Substitutions in a minibinder against a ribonuclease-like protein

The target is the extracellular ribonuclease LE-like protein of Leptotrombidium deliense.

Target sequence: MSFIKSVLFVVLLNLIYTESIPCNQQSLKRKYDFLLLAIQWTPGLCYASAKCGKYKEEFSIHGLWPENVKKDDHVEFCCEENLNLASLQPTTFKRHESRFAQWSASHMNNTEFWTHEWKKHGTCASSTPQLNGQQKYFSTALQLFKNLQLQRIFSDAKIAAGQLGSNSEYNLDIVKQVIKSKIGKKVQFVCRIEDSISKTPFLSEIYVCYDAKTMNVIDCPDYDKCRGRKAHFLKAQ

Starting binder: MRRLLSRKSSRWFLDFVRRHGGRRPARVLRRALRRSRRRGRGVSRRDVRRVRRALRAAGRYTAMIEFFLRELLRE

All structures and binding changes here are computed predictions, not measurements.

Trial 1. Hypothetically, would F67S/F68Y/R70H make the starting binder worse or better at binding the target? Prediction: better. All three sit in binder helix 4. F67 packs against target L45, H62, W103 and F113, whereas the small S67 keeps W103 and hydrogen-bonds to Q40. Y68 retains the packing on target F113 and H116. R70 hydrogen-bonds to the target L45 backbone but lies near the positive R192; H70 instead packs on L45, V190 and E205. Easing that repulsion may help, though no substitution can be credited alone. This variant becomes the template, the best design so far.

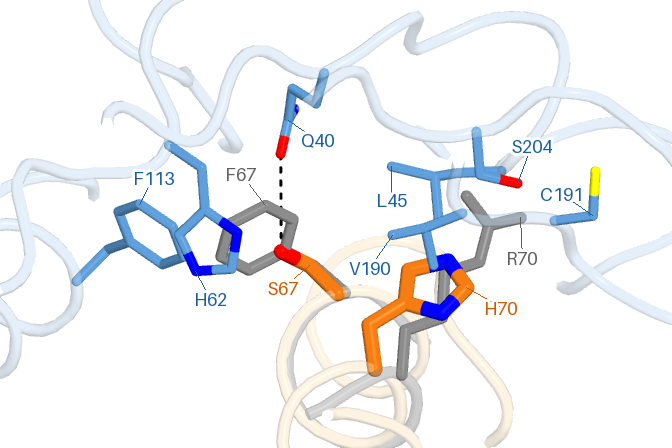
R70H and F67S near target Q40, L45, H62 and V190, with the old binder laid onto the new pose, old side chains gray, new ones orange and target residues blue. Only one of the repeated predictions is pictured each time, with dashes for its possible hydrogen bonds; only those that persist from model to model count as bonds in the text.

Trial 2. If L5Q/E71V/R74I were adopted, would it be worth keeping? Prediction: no, binding declines sharply. In the template, binder L5 only grazes target H74, but E71 in helix 4 forms a salt bridge with target K120, and R74 in the following loop pairs with target E67 and packs on W65 and Y207. Valine and isoleucine cannot form salt bridges, a plausible cause, but the variant has no reliable pose to inspect.

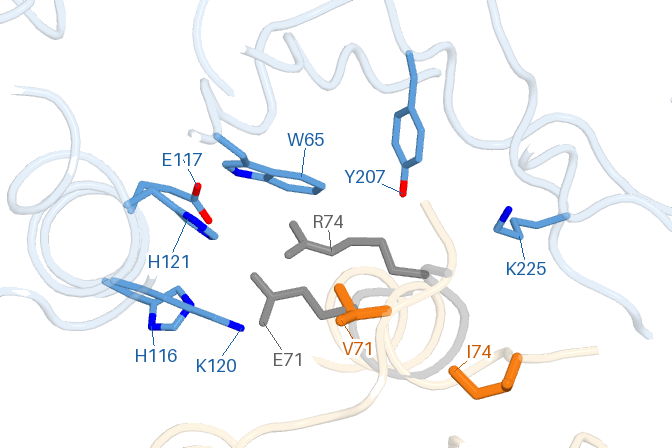
R74I and E71V laid onto the template's pose, near target W65, K120 and Y207.

Trial 3. Does the L72F variant show enhanced affinity over the template? Prediction: yes, enhanced. Binder L72, in helix 4, makes no lasting contact, while the larger phenylalanine reaches target H116 and K120. Neighboring binder E71 also gains hydrogen bonds to target H62 and H116 and packing on W65. The ring probably helps seat this end of the helix, outweighing small losses elsewhere. L72F joins the template.

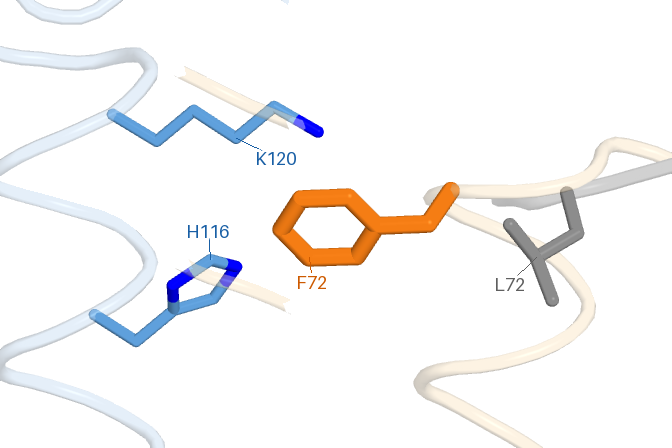
L72F beside target H116 and K120.

Trial 4. Would S44R make this binder worse or better at binding? Prediction: neither. Binder position 44 lies in a loop, and neither serine nor arginine holds a contact with the target, so the added charge presumably has nothing to act on. The template keeps serine.

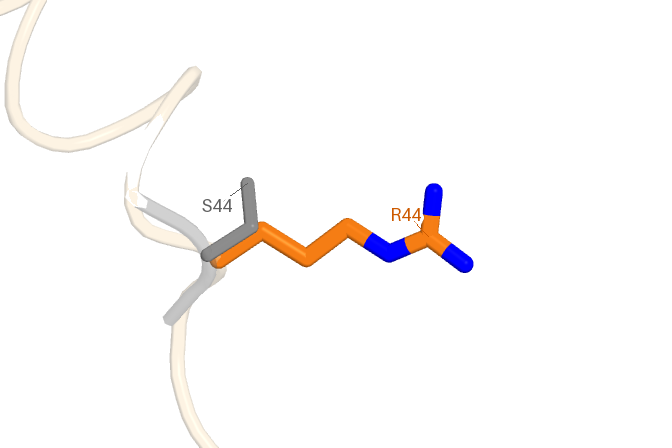
S44R, with no target residue close enough to be drawn.

Trial 5. If H20R were adopted, would it be worth keeping for binding? Prediction: not especially; binding barely changes. In binder helix 1, H20 hydrogen-bonds to and packs on target E112, and arginine replaces this with a salt bridge. One favorable pairing seems to be traded for another of similar value. The template is unchanged.

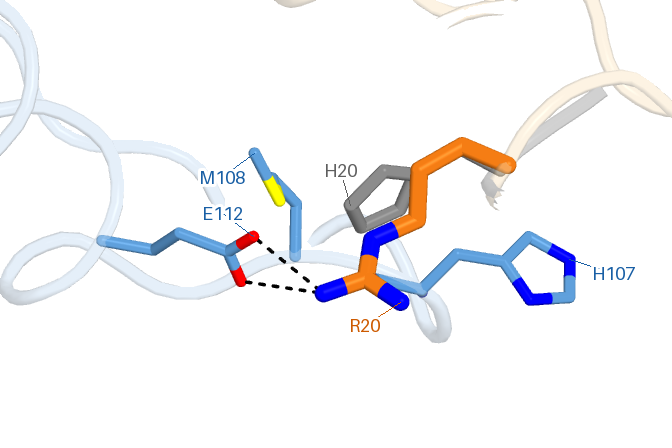
H20R near target H107, M108 and E112.

Trial 6. Does the L5M variant bind more tightly than the template? Prediction: no, comparably. In the binder's opening loop, leucine and methionine both merely brush target H74. Exchanging hydrophobic side chains with so little contact apparently matters little, and L5 stays.

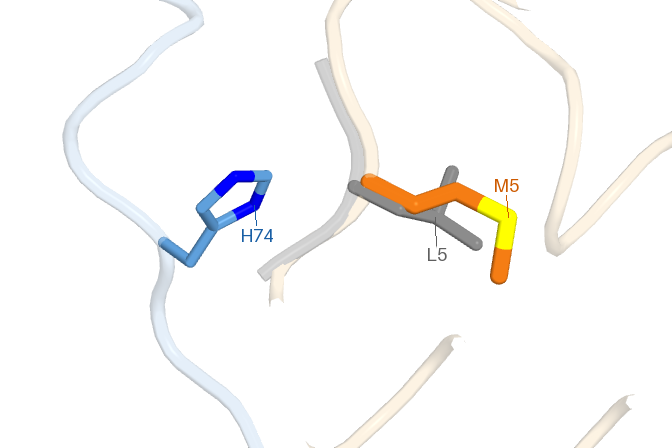
L5M next to target H74.

Trial 7. Hypothetically, would S6D weaken or strengthen binding? Prediction: it weakens binding greatly. Binder S6, in the same loop, packs on target H74, hydrogen-bonds to it through the backbone and also hydrogen-bonds to E76. Aspartate holds none of these contacts, probably because its negative charge is unwelcome beside E76. Farther away, binder S67 loses its bond to target Q40. The template keeps S6.

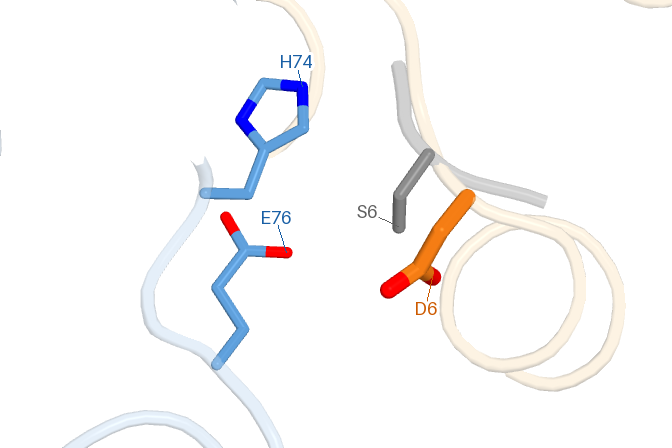
S6D near target H74 and E76.

Trial 8. Would L4R/V43I/E71Y be worth adopting? Prediction: no, binding falls steeply. Among these loop and helix positions, binder L4 makes a backbone hydrogen bond to target H74, and V43 has no stable contact. Binder E71 now hydrogen-bonds to target H62, H116 and H121 while pairing with K120. A bulky, neutral tyrosine seems ill suited to that network, but no dependable pose emerges and the other substitutions may contribute.

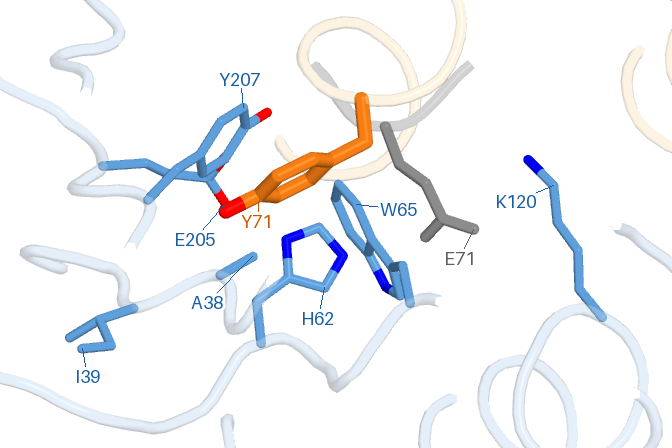
E71Y laid onto the template's pose, near target H62, W65 and K120.

Trial 9. Does L4Y/S67D/E71K enhance affinity over the template? Prediction: no, it is greatly diminished. The variant cannot be placed with confidence, so any explanation rests on the template. Lysine at binder position 71 would put a positive charge by target K120, and aspartate at 67 would bring charge to where serine bonds with target Q40 and H62. The part played by L4Y is unclear.

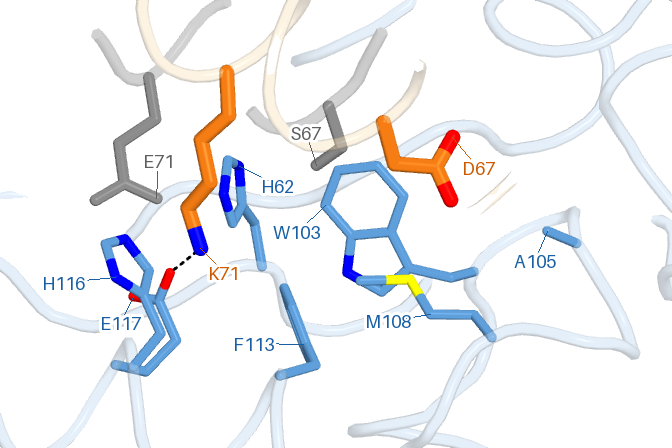
E71K and S67D near target H62, W103, H116 and E117.

Trial 10. Would R3F/L4S/E66Q make this binder worse or better at binding? Prediction: much worse. Binder R3 forms a salt bridge with target E67, whereas F3 only packs on target K71 and D72. S4 preserves the backbone bond to target H74. In helix 4, Q66 packs on target L45 and R192 as E66 does, but offers no negative charge to that arginine. Either lost charge could matter, and binder Y61 also loses its bond to R192.

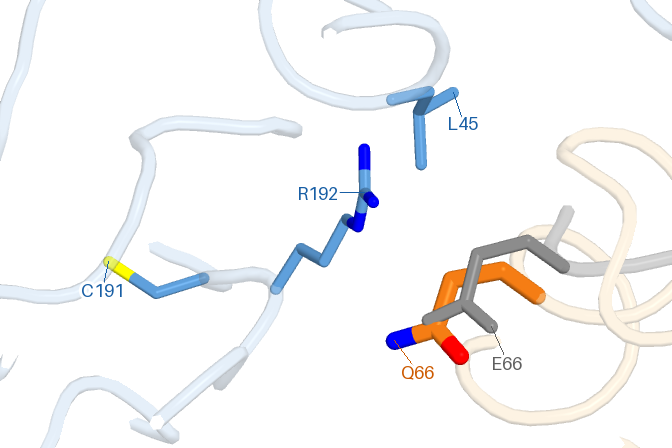
E66Q beside target L45, C191 and R192.

Trial 11. If M64L/E66Y/E71A were adopted, would it be worth keeping? Prediction: no, binding drops sharply. Along binder helix 4, L64 keeps the packing on target W103 and adds M108, while Y66 keeps L45 and R192 and adds a hydrogen bond to the I193 backbone. A71, however, has no lasting contact. Losing the glutamate's bonds to the target histidines and K120 probably outweighs those additions.

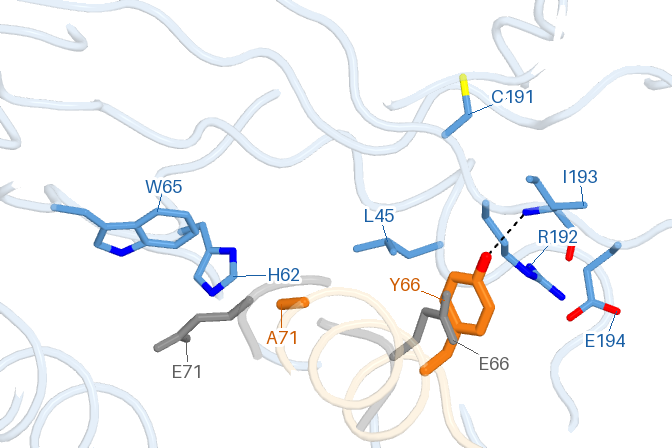
E71A and E66Y near target L45, H62, W65, R192 and I193.

Trial 12. Does S67D alone give enhanced affinity over the template? Prediction: no, greatly diminished. Binder S67 hydrogen-bonds to target Q40 and H62. Aspartate bonds to W103 instead and packs on L45, H62 and W103, but sits close to the negative E205. Binder H70 also loses its contacts with target S204 and E205. A negative charge in this crowded spot appears costly, which could be part of the explanation for trial 9.

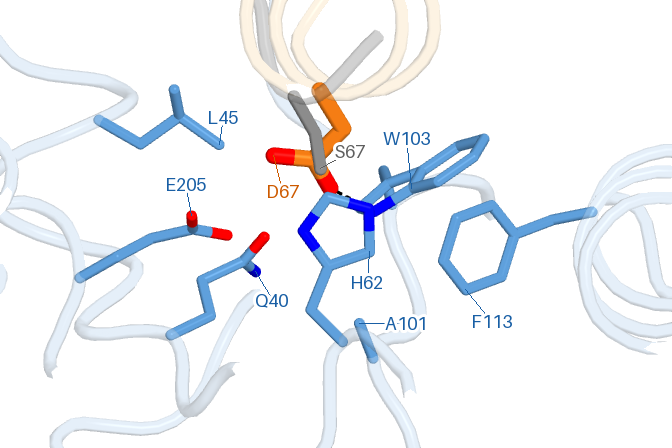
S67D among target Q40, H62, W103 and E205.

Trial 13. Hypothetically, would F16M/E71V/R74H hurt or help binding? Prediction: it hurts badly. Binder F16, in helix 1, hardly reaches target E112. The other substitutions remove the charges that pair binder E71 with target K120 and binder R74 with target E67. As in trial 2, no trustworthy pose results, so blaming the lost salt bridges remains an inference.

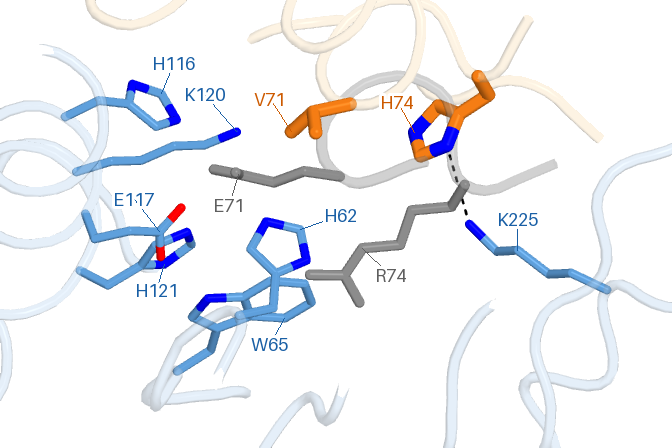
E71V and R74H near target H62, W65, H116 and K120.

Trial 14. Would S6A/R56K/A63V be worth keeping? Prediction: no, binding declines greatly. Binder A6 still packs on target H74 but loses the serine's hydrogen bonds to H74 and E76. K56, in helix 3, preserves the salt bridge with target E194. V63 adds target C52 to the alanine's contacts with L45, C46 and W103, yet binder E66 and H70 lose contacts with target L45 and S204, respectively. The missing hydroxyl, or valine nudging helix 4, could be responsible.

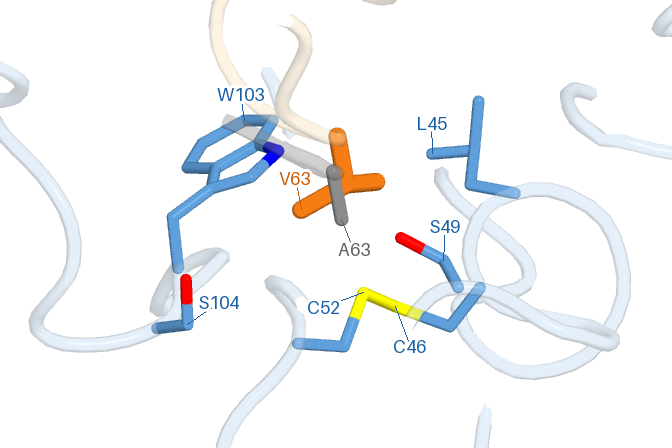
A63V among target L45, C46, C52 and W103.

Trial 15. Does S9D/R56Q/E71F bind more tightly than the template? Prediction: no, far more weakly. With no credible pose, only the template offers clues. Aspartate would face the negative target E76, to which binder S9 in helix 1 hydrogen-bonds. Glutamine would give up binder R56's salt bridge with target E194, and phenylalanine cannot reproduce binder E71's polar bonds. Any of these might contribute.

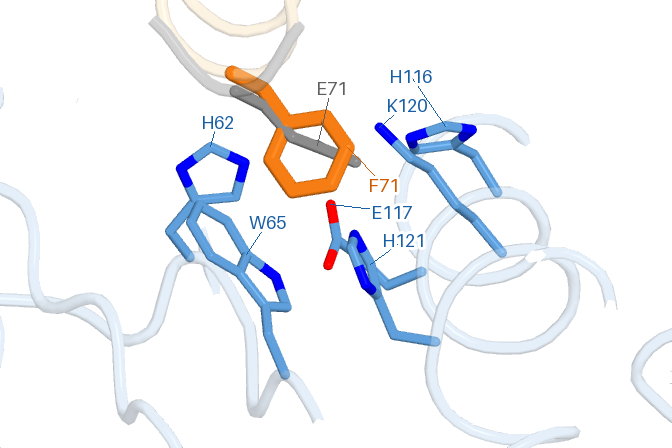
E71F laid onto the template's pose, near target H62, H116, K120 and H121.

Trial 16. Would K8R/H20R/Y61H make this binder worse or better at binding? Prediction: better. In binder helix 1, R8 keeps the packing on target F77 and trades a hydrogen bond to its backbone for a salt bridge with E80, while R20 pairs with target E112. In the loop before helix 4, H61 gives up the tyrosine's contacts with target A50 and R192 but hydrogen-bonds to S49. Since H20R alone changes little, the gain may come from the other two or from the combination. All three enter the template.

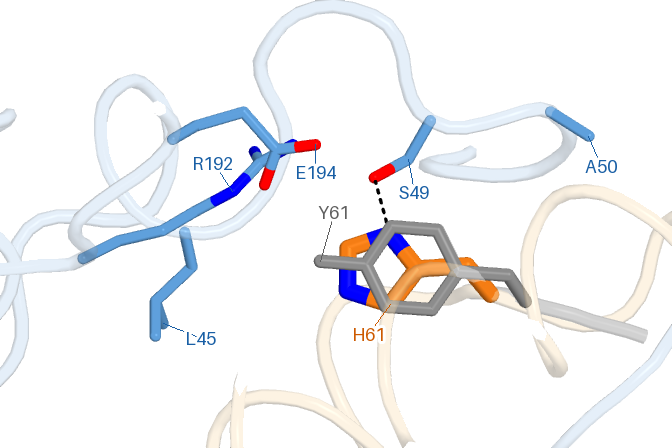
Y61H near target S49, A50 and R192.

The best design carries K8R/H20R/Y61H/F67S/F68Y/R70H/L72F. Its modelled interface is confident, and it is predicted to bind far better than the starting binder.

Final binder: MRRLLSRRSSRWFLDFVRRRGGRRPARVLRRALRRSRRRGRGVSRRDVRRVRRALRAAGRHTAMIESYLHEFLRE

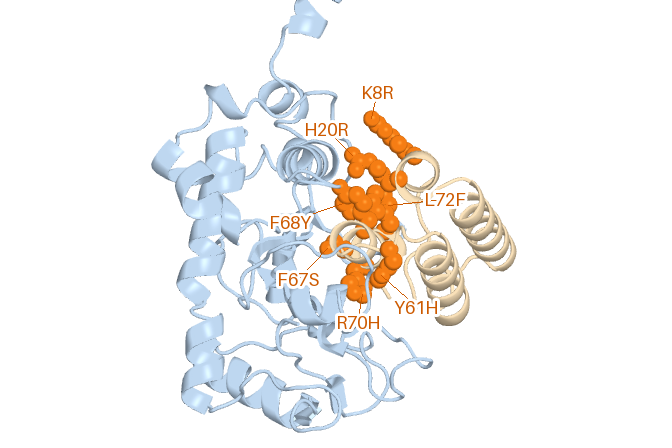
The whole final complex, with the target pale blue, the binder pale orange and side chains that differ from the start as orange spheres.

The predictions favor a binder anchored by helix 4. Glutamate at 71 meets target H62, H116, H121 and K120, and every variant replacing it fares far worse, although none changes it alone. Beside it, phenylalanine at 72 is favored for packing on target H116 and K120. An aromatic residue at 68 covers target F113 and H116, while serine at 67 and histidine at 70 suit the area around target Q40, V190 and E205, though these three arrive together.

Away from that helix, the predictions favor serine at binder position 6 against target H74 and E76. With less certainty, they support arginines facing the target's acidic residues: R3 and R74 toward E67, R8 toward E80, and R56 toward E194. Histidine or arginine serves at binder position 20, and the changes tried at 5 and 44 alone matter little. The clearest things to avoid are aspartate at binder position 6 or 67, near target E76 and E205, and combinations that remove the glutamate at 71.